Biochemist: The target is a DUF6950 domain-containing protein: MHIADFVAAEAQKPFRWGETDCASTADRWIKDKTGLSPLVRAGLIYRDEYDATAILIERGGFPVIVNRAMKLVGFEKTEAPQIGDVGLILRSGRMCLAIRTETLWFSRDESGLVGAPLDAVWKAWRIQCQ

The starting binder is an antibody Fv: VH: QVQLQESGPGLVKPSETLSLTCTVSGFSVSDYDWHWVRQAPGKGLEWLGVINDFLHTYYNTPFTSRLTISVDTSKNQFSLKLSSVTAADTAVYYCAREDLLPLDHWGQGTLVTVSS VL: EIVLTQSPDFQSVTPKEKVTITCRASQSVLNFLHWYQQKPDQSPKLLIKHANKLESGIPSRFSGSGSGTDFTLTINSLEAEDAATYYCQQSLSLPWTFGQGTKLEIK

Backbone model:
């Protein structure tokens, strides 16, 4: 699936913890591109905010979980993200996962769709078949 | 063993640039996130900023226009530059390593005095 | 920015007593709250990570508790070497912030 088609399909969805939040959205894209679900495999599986928070507390926080999940499945970090790569972006001092498009980082939070500027990236991973 | 060591001038004139280097031994500067923290005489700890293993930086709000943190991987070092200093920038400056969010290793600190 | 407020600012204590230091965050930091010890003329040293996990090499008389906005550092049987300033620090949100510090002196 092309990134533009994925973004258009995701843009029609409401926010839901465990289904269409920033982590679940990024993991669905990674699964579409590679057949792997690194965040689900790392145990980031929840149905509401309370369960998500409990996992974050147990596992040392969102950046730690993401970094370990990407390393486990063998995705390499990149200093030059390309279209379709996944990154941690900073918004108001907090991090969420996003997908690199041509012009922005695409994500979703409780306020809806997120389009962060390309320089919002904190860390990024090359998403490609292994 | 793992060591972090700050180095640089102990005296800096007002309006000039404070420049410090942290030399890392025992592991690669490329493998962790690196922080600068300072402490004015008799005062508490003040977080200045971070550089990650992708060379992205985040600076504390009061320092965004004056602070630069950088890495030199060939020397296994990271550095701090603080421009346009005043007497308020007199402090002990610490470099520190982040491993899974806490700052688990600190340098011994270096006092920098801003005075004519 | 998340403000951390410690109590007390200063405490004079007798050896072998139990000491309690608190840290209150202006908003929830979950368990991303760490405690550091700084002895006079020394660098800070990590004591407790993630609210309640003792760092390797730290004596078991130190413990941490709390979550959300209210945290406590406890020294169960104070020793003379524990005379120091103690800082809490949050790592949930950038910029990272420290509490103002709690100075312990031995009577």
């Amino acid at each position: 699936m092309h990134i533009a088609d994925f973004v258009a399909a995701e843009a029609q969805k409401p926010f839901r913890w465990g289904e269409t939040d920033c982590a679940s959205t990024a993991d669905r894209w990674i699964k579409d591109k590679t057949g792997l679900s690194p965040l689900v495999r790392a145990g980031l599986i929840y149905r509401d905010e309370y369960d998500a928070t409990a996992i974050l507390i147990e596992r040392g926080g969102f950046p730690v979980i993401v970094n370990r999940a990407m390393k486990l499945v063998g995705f390499e970090k990149t200093e030059a993200p390309q279209i379709g790569d996944v990154g941690l972006i900073l918004r108001s001092g907090r991090m969420c996962l996003a997908i690199r498009t041509e012009t922005l980082w695409f994500s979703r939070d409780e306020s809806g769709l997120v389009g962060a500027p390309l320089d919002a990236v904190w860390k990024a991973w090359r998403i490609q078949c292994q | 063993q793992v060591q972090l060591q700050e180095s640089g001038p102990g005296l800096v004139k007002p309006s000039e640039t404070l420049s410090l280097t942290c030399t890392v031994s025992g592991f690669s500067v490329s493998d962790y996130d690196w922080h600068w923290v300072r402490q004015a005489p008799g005062k508490g700890l003040e977080w200045l900023g971070v550089i990650n293993d992708f060379l992205h930086t985040y600076y504390n709000t009061p320092f965004t226009s004056r602070l630069t943190i950088s890495v030199d991987t060939s020397k296994n070092q990271f550095s701090l530059k603080l421009s346009s200093v005043t007497a308020a920038d007199t402090a002990v400056y610490y470099c520190a390593r982040e491993d899974l969010l806490p700052l688990d290793h600190w340098g011994q600190g270096t006092l920098v005095t801003v005075s004519s | 920015e998340i403000v951390l407020t410690q109590s007390p600012d200063f405490q004079s204590v007798t050896p072998k007593e139990k000491v309690t230091i608190t840290c209150r965050a202006s908003q929830s930091v979950l368990n991303f709250l760490h405690w550091y010890q700084q002895k006079p003329d020394q660098s800070p040293k990590l004591l407790i990570k993630h609210a309640n996990k003792l760092e390797s090499g730290i004596p078991s008389r130190f413990s941490g508790s709390g979550s959300g906005t209210d945290f406590t550092l406890t020294i169960n049987s104070l020793e003379a070497e524990d005379a120091a300033t103690y800082y809490c620090q949050q790592s949930l949100s950038l910029p990272w912030t420290f509490g103002q510090g709690t100075k312990l002196e031995i009577k």

How does it sit?

Structural biologist: Every structure and binding outcome here is computed, not measured. I number each chain sequentially and mark binder residues HC or LC, for heavy or light chain; unmarked residues are the target's. The second HC loop gathers around Trp122 on a target strand, with HC Asp53 forming salt bridges to Lys77 and Lys123. The third touches Val64. The first LC loop lies along the stretch from Thr53 to Gly61, and the third meets Leu90, Gly93 and Arg94.

Biochemist: Should I expect leucine in place of HC Phe54 to boost binding?

Structural biologist: The phenylalanine rests against Lys77, Thr78, Glu79 and Lys123. Yes, a large boost is predicted, and this variant becomes the baseline. Leucine touches the same residues, so the contacts don't explain the gain; perhaps a smaller, branched side chain fits more comfortably.

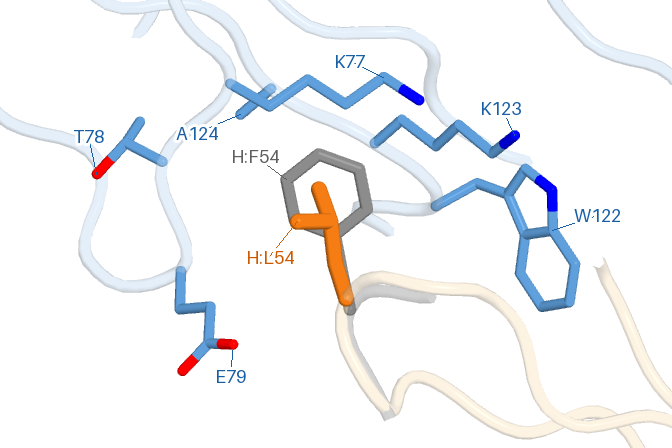
Leucine (orange) in place of HC Phe54 (gray), with target residues including Lys77, Glu79 and Lys123 in blue. Throughout, dashed lines are the polar contacts of just the one model drawn; only those that persist from model to model count as bonds in the text.

Biochemist: Which way does phenylalanine in place of LC Leu94 shift affinity?

Structural biologist: The leucine contacts Leu90 and Gly93, sharing a backbone hydrogen bond with the latter. Predicted affinity rises, and the edit is kept. Phenylalanine preserves all that and also reaches Met95 and Trp122, probably covering this hydrophobic patch more fully.

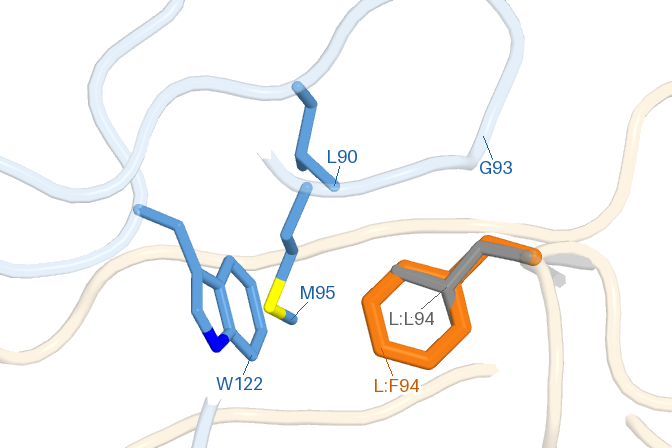
Phenylalanine in place of LC Leu94, beside Leu90, Gly93, Met95 and Trp122.

Biochemist: How should serine in place of HC Asn52 rank against the baseline?

Structural biologist: The asparagine hydrogen-bonds to the backbone of Trp122 and leans on that residue and Lys123. The variant ranks far below in predicted binding, so asparagine stays. Serine still touches Trp122 but seems too short to make the hydrogen bond or reach Lys123.

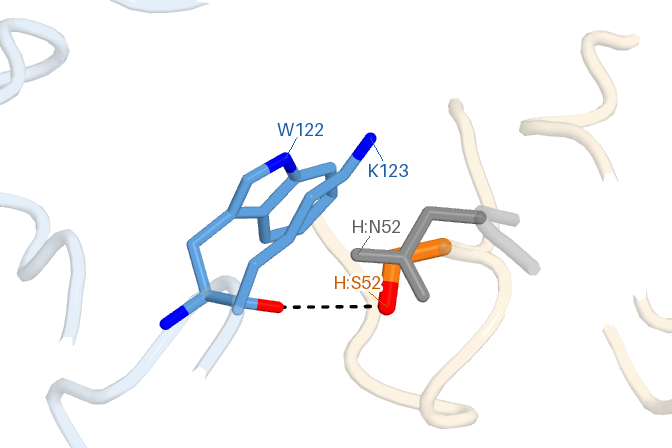
Serine in place of HC Asn52, with Trp122 and Lys123.

Biochemist: Is binding impaired by glutamate in place of LC Leu30?

Structural biologist: That leucine sits against Thr53, on a helix. Yes, severe impairment is predicted, and the baseline stands. The variant has no reliable modelled placement, so I can't describe its contacts. Putting a charge where a nonpolar side chain meets the helix may be costly.

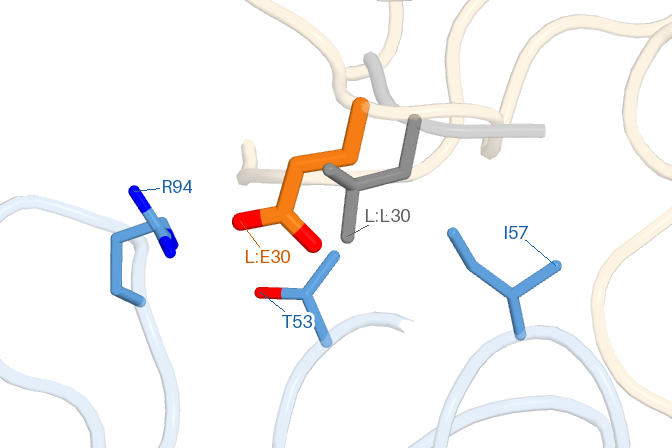
Glutamate in place of LC Leu30, with Thr53, Ile57 and Arg94.

Biochemist: Should I expect a boost from aspartate in place of LC Ser93?

Structural biologist: The serine lies against Arg94. No, expect a decline; serine stays. Aspartate touches Gly93 and Arg94 and even forms a salt bridge with the arginine, so the contacts don't account for the loss.

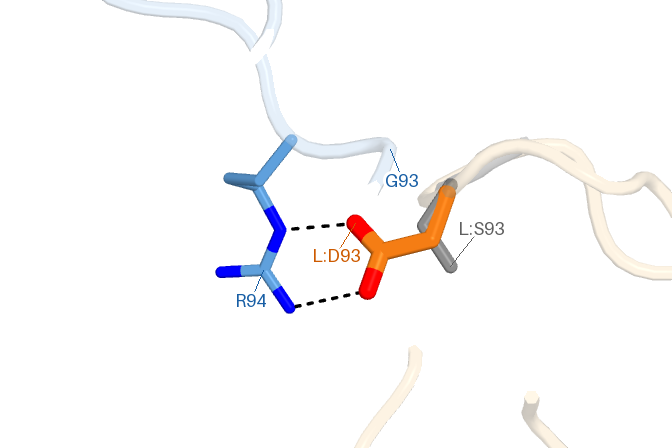
Aspartate in place of LC Ser93, near Gly93 and Arg94.

Biochemist: Predict how affinity moves with aspartate in place of LC Leu92.

Structural biologist: This leucine also rests on Arg94. Upward, by the prediction, and the edit joins the baseline. Aspartate trades that packing for a salt bridge to Arg94. Presumably this position presents a carboxylate to the arginine more favorably than its neighbor does.

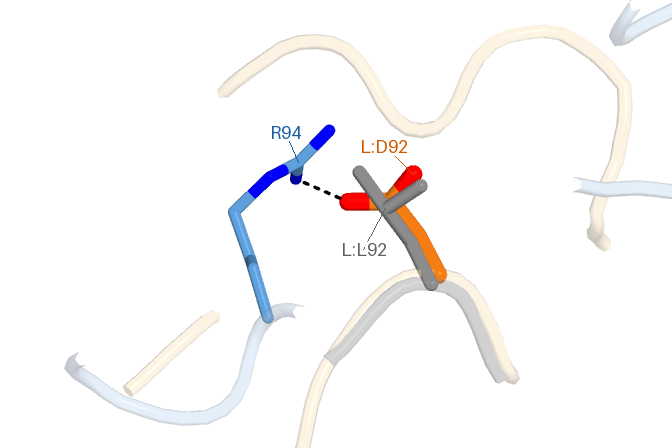
Aspartate in place of LC Leu92, beside Arg94.

Biochemist: Where does methionine in place of HC Val50 rank?

Structural biologist: The valine nestles against Trp122. Predicted binding falls far below the baseline, so valine remains. How this variant sits is uncertain. Methionine is hydrophobic too, but longer, and may crowd the tryptophan.

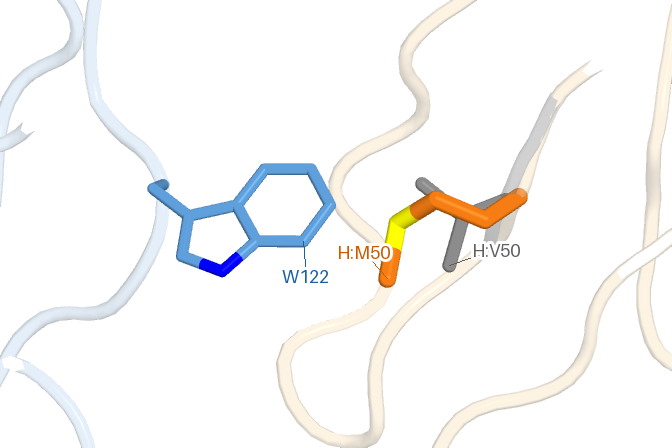
Methionine in place of HC Val50 near Trp122, with the variant overlaid on the earlier design's pose.

Biochemist: Does isoleucine in place of LC Asn31 impair binding?

Structural biologist: The asparagine contacts Ile57. Yes, modelled binding is badly impaired, and the edit is dropped. Isoleucine still touches Ile57, but LC Leu30 loses contact with Thr53 and Ile57, while HC Tyr58 picks up Trp122. The branched side chain may shift the LC loop away from the helix.

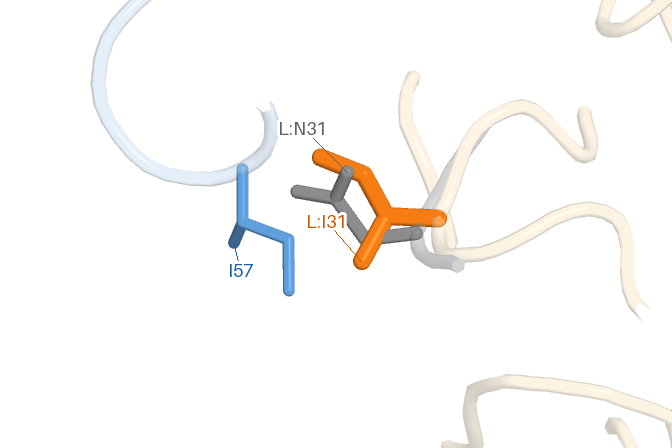
Isoleucine in place of LC Asn31, next to Ile57.

Biochemist: Should glutamate in place of HC Leu100 boost binding?

Structural biologist: The leucine meets Val64, on a helix. Yes, a boost is expected, and the edit carries forward. Glutamate keeps that contact and adds a salt bridge to Arg68, while LC Phe32 gains contact with Leu56. Its methylene groups likely stand in for leucine as its charged tip reaches the arginine.

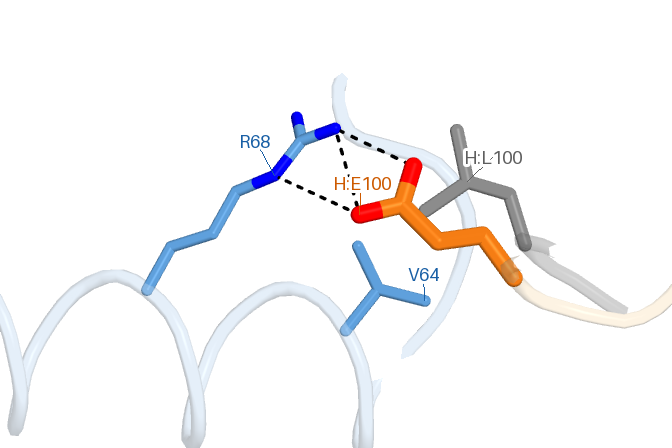
Glutamate in place of HC Leu100, with Val64 and Arg68.

Biochemist: In which direction does tryptophan in place of HC Thr57 move affinity?

Structural biologist: The threonine only grazes Trp122. Neither direction; predicted affinity is about unchanged, and threonine stays. Tryptophan makes equally marginal contact, suggesting that its extra bulk lies mostly outside the interface.

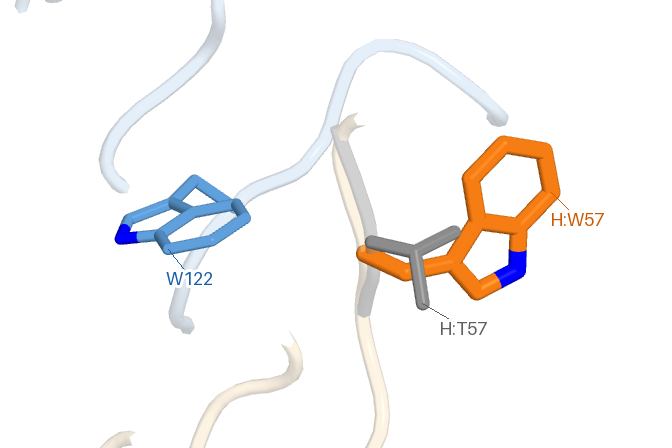
Tryptophan in place of HC Thr57, with the target's Trp122.

Biochemist: How does aspartate in place of HC Leu54 compare with the baseline?

Structural biologist: The leucine lies against Lys77, Thr78, Glu79 and Lys123. The variant ranks below it in predicted binding and is set aside. Aspartate gives up that packing and brings its negative charge close to Glu79; LC Phe32 also loses Leu56. Repulsion and lost contact plausibly outweigh any attraction to the lysines.

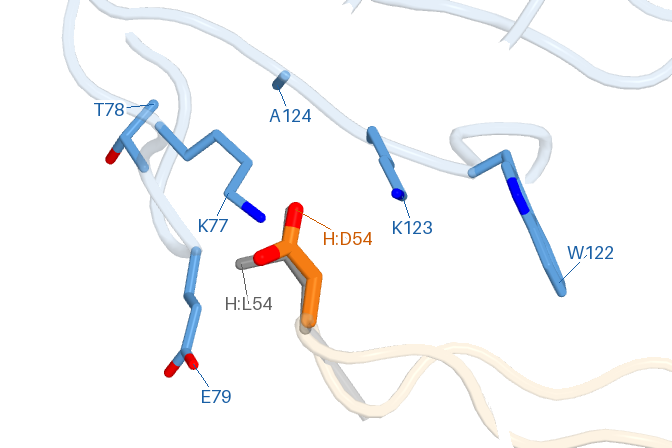
Aspartate in place of HC Leu54, among Lys77, Thr78, Glu79 and Lys123.

Biochemist: Is binding impaired by tyrosine in place of HC Leu54?

Structural biologist: The leucine has those same partners. Yes, impairment is predicted, so leucine stays. Tyrosine contacts Lys77, Thr78 and Lys123 but not Glu79. A rigid ring may follow this surface less well.

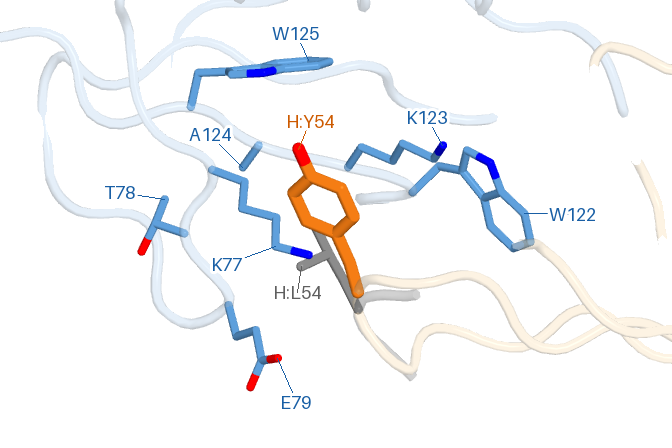
Tyrosine in place of HC Leu54, with Lys77 through Glu79 and Trp122 through Trp125.

Biochemist: Should I expect arginine in place of LC Ser93 to strengthen binding?

Structural biologist: The serine still touches Arg94. No, expect essentially no change; the baseline holds. The new arginine lies against Arg94 despite their like charges, so packing may offset repulsion. Given the aspartate result, charge pairing alone doesn't explain this position.

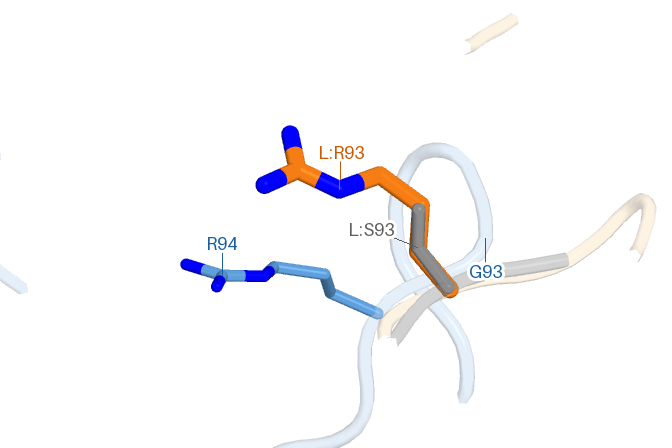
Arginine in place of LC Ser93, near Gly93 and Arg94.

Biochemist: Which way does affinity go with phenylalanine in place of HC Leu54?

Structural biologist: The leucine spans Lys77, Thr78, Glu79 and Lys123. Downward; computed affinity drops, and leucine is retained. Phenylalanine now touches Ala124 instead of Glu79 and keeps the others. As with tyrosine, I infer that a ring fits less well.

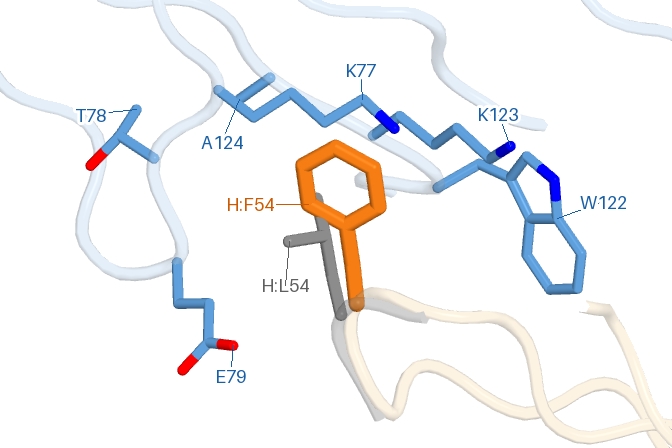
Phenylalanine in place of HC Leu54, with Lys77, Glu79, Lys123 and Ala124.

Biochemist: Which design ranks best overall?

Structural biologist: The one combining HC Leu54, HC Glu100, LC Asp92 and LC Phe94: VH: QVQLQESGPGLVKPSETLSLTCTVSGFSVSDYDWHWVRQAPGKGLEWLGVINDLLHTYYNTPFTSRLTISVDTSKNQFSLKLSSVTAADTAVYYCAREDELPLDHWGQGTLVTVSS VL: EIVLTQSPDFQSVTPKEKVTITCRASQSVLNFLHWYQQKPDQSPKLLIKHANKLESGIPSRFSGSGSGTDFTLTINSLEAEDAATYYCQQSDSFPWTFGQGTKLEIK

Its predicted binding is far better than the starting design's, and its interface is modelled with confidence.

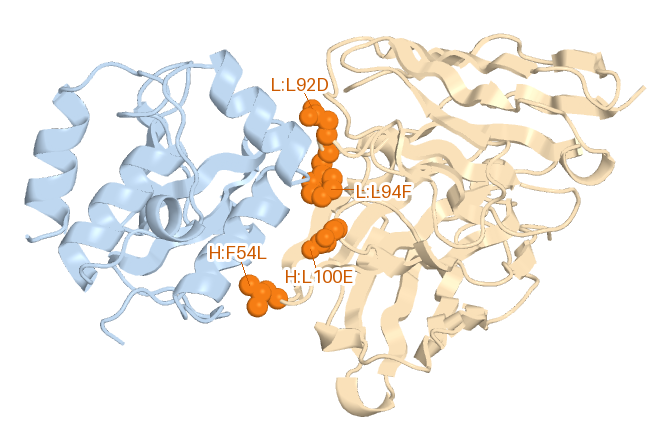
The final complex, with the target pale blue, the binder pale orange and side chains that differ from the start as orange spheres.

Biochemist: What does this target want from a binder?

Structural biologist: The predictions favor a close fit around Trp122: compact HC Val50, HC Asn52 hydrogen-bonding to the backbone, and aromatic LC Phe94 extending over Leu90 and Met95. They favor acidic side chains at LC 92 for Arg94 and HC 100 for Arg68. HC Asp33 and HC Asp53 also pair with target lysines, though no variant tests them. HC 54 does best with a medium aliphatic side chain, and the helix bearing Ile57 with nonpolar LC Leu30 beside polar LC Asn31.

They argue against rings or aspartate at HC 54, methionine at HC 50, serine at HC 52, glutamate at LC 30 and isoleucine at LC 31. Bulk at HC 57 brings no predicted gain, and aspartate at LC 93 is disfavored despite its salt bridge, so a nearby opposite charge is not enough to justify an edit.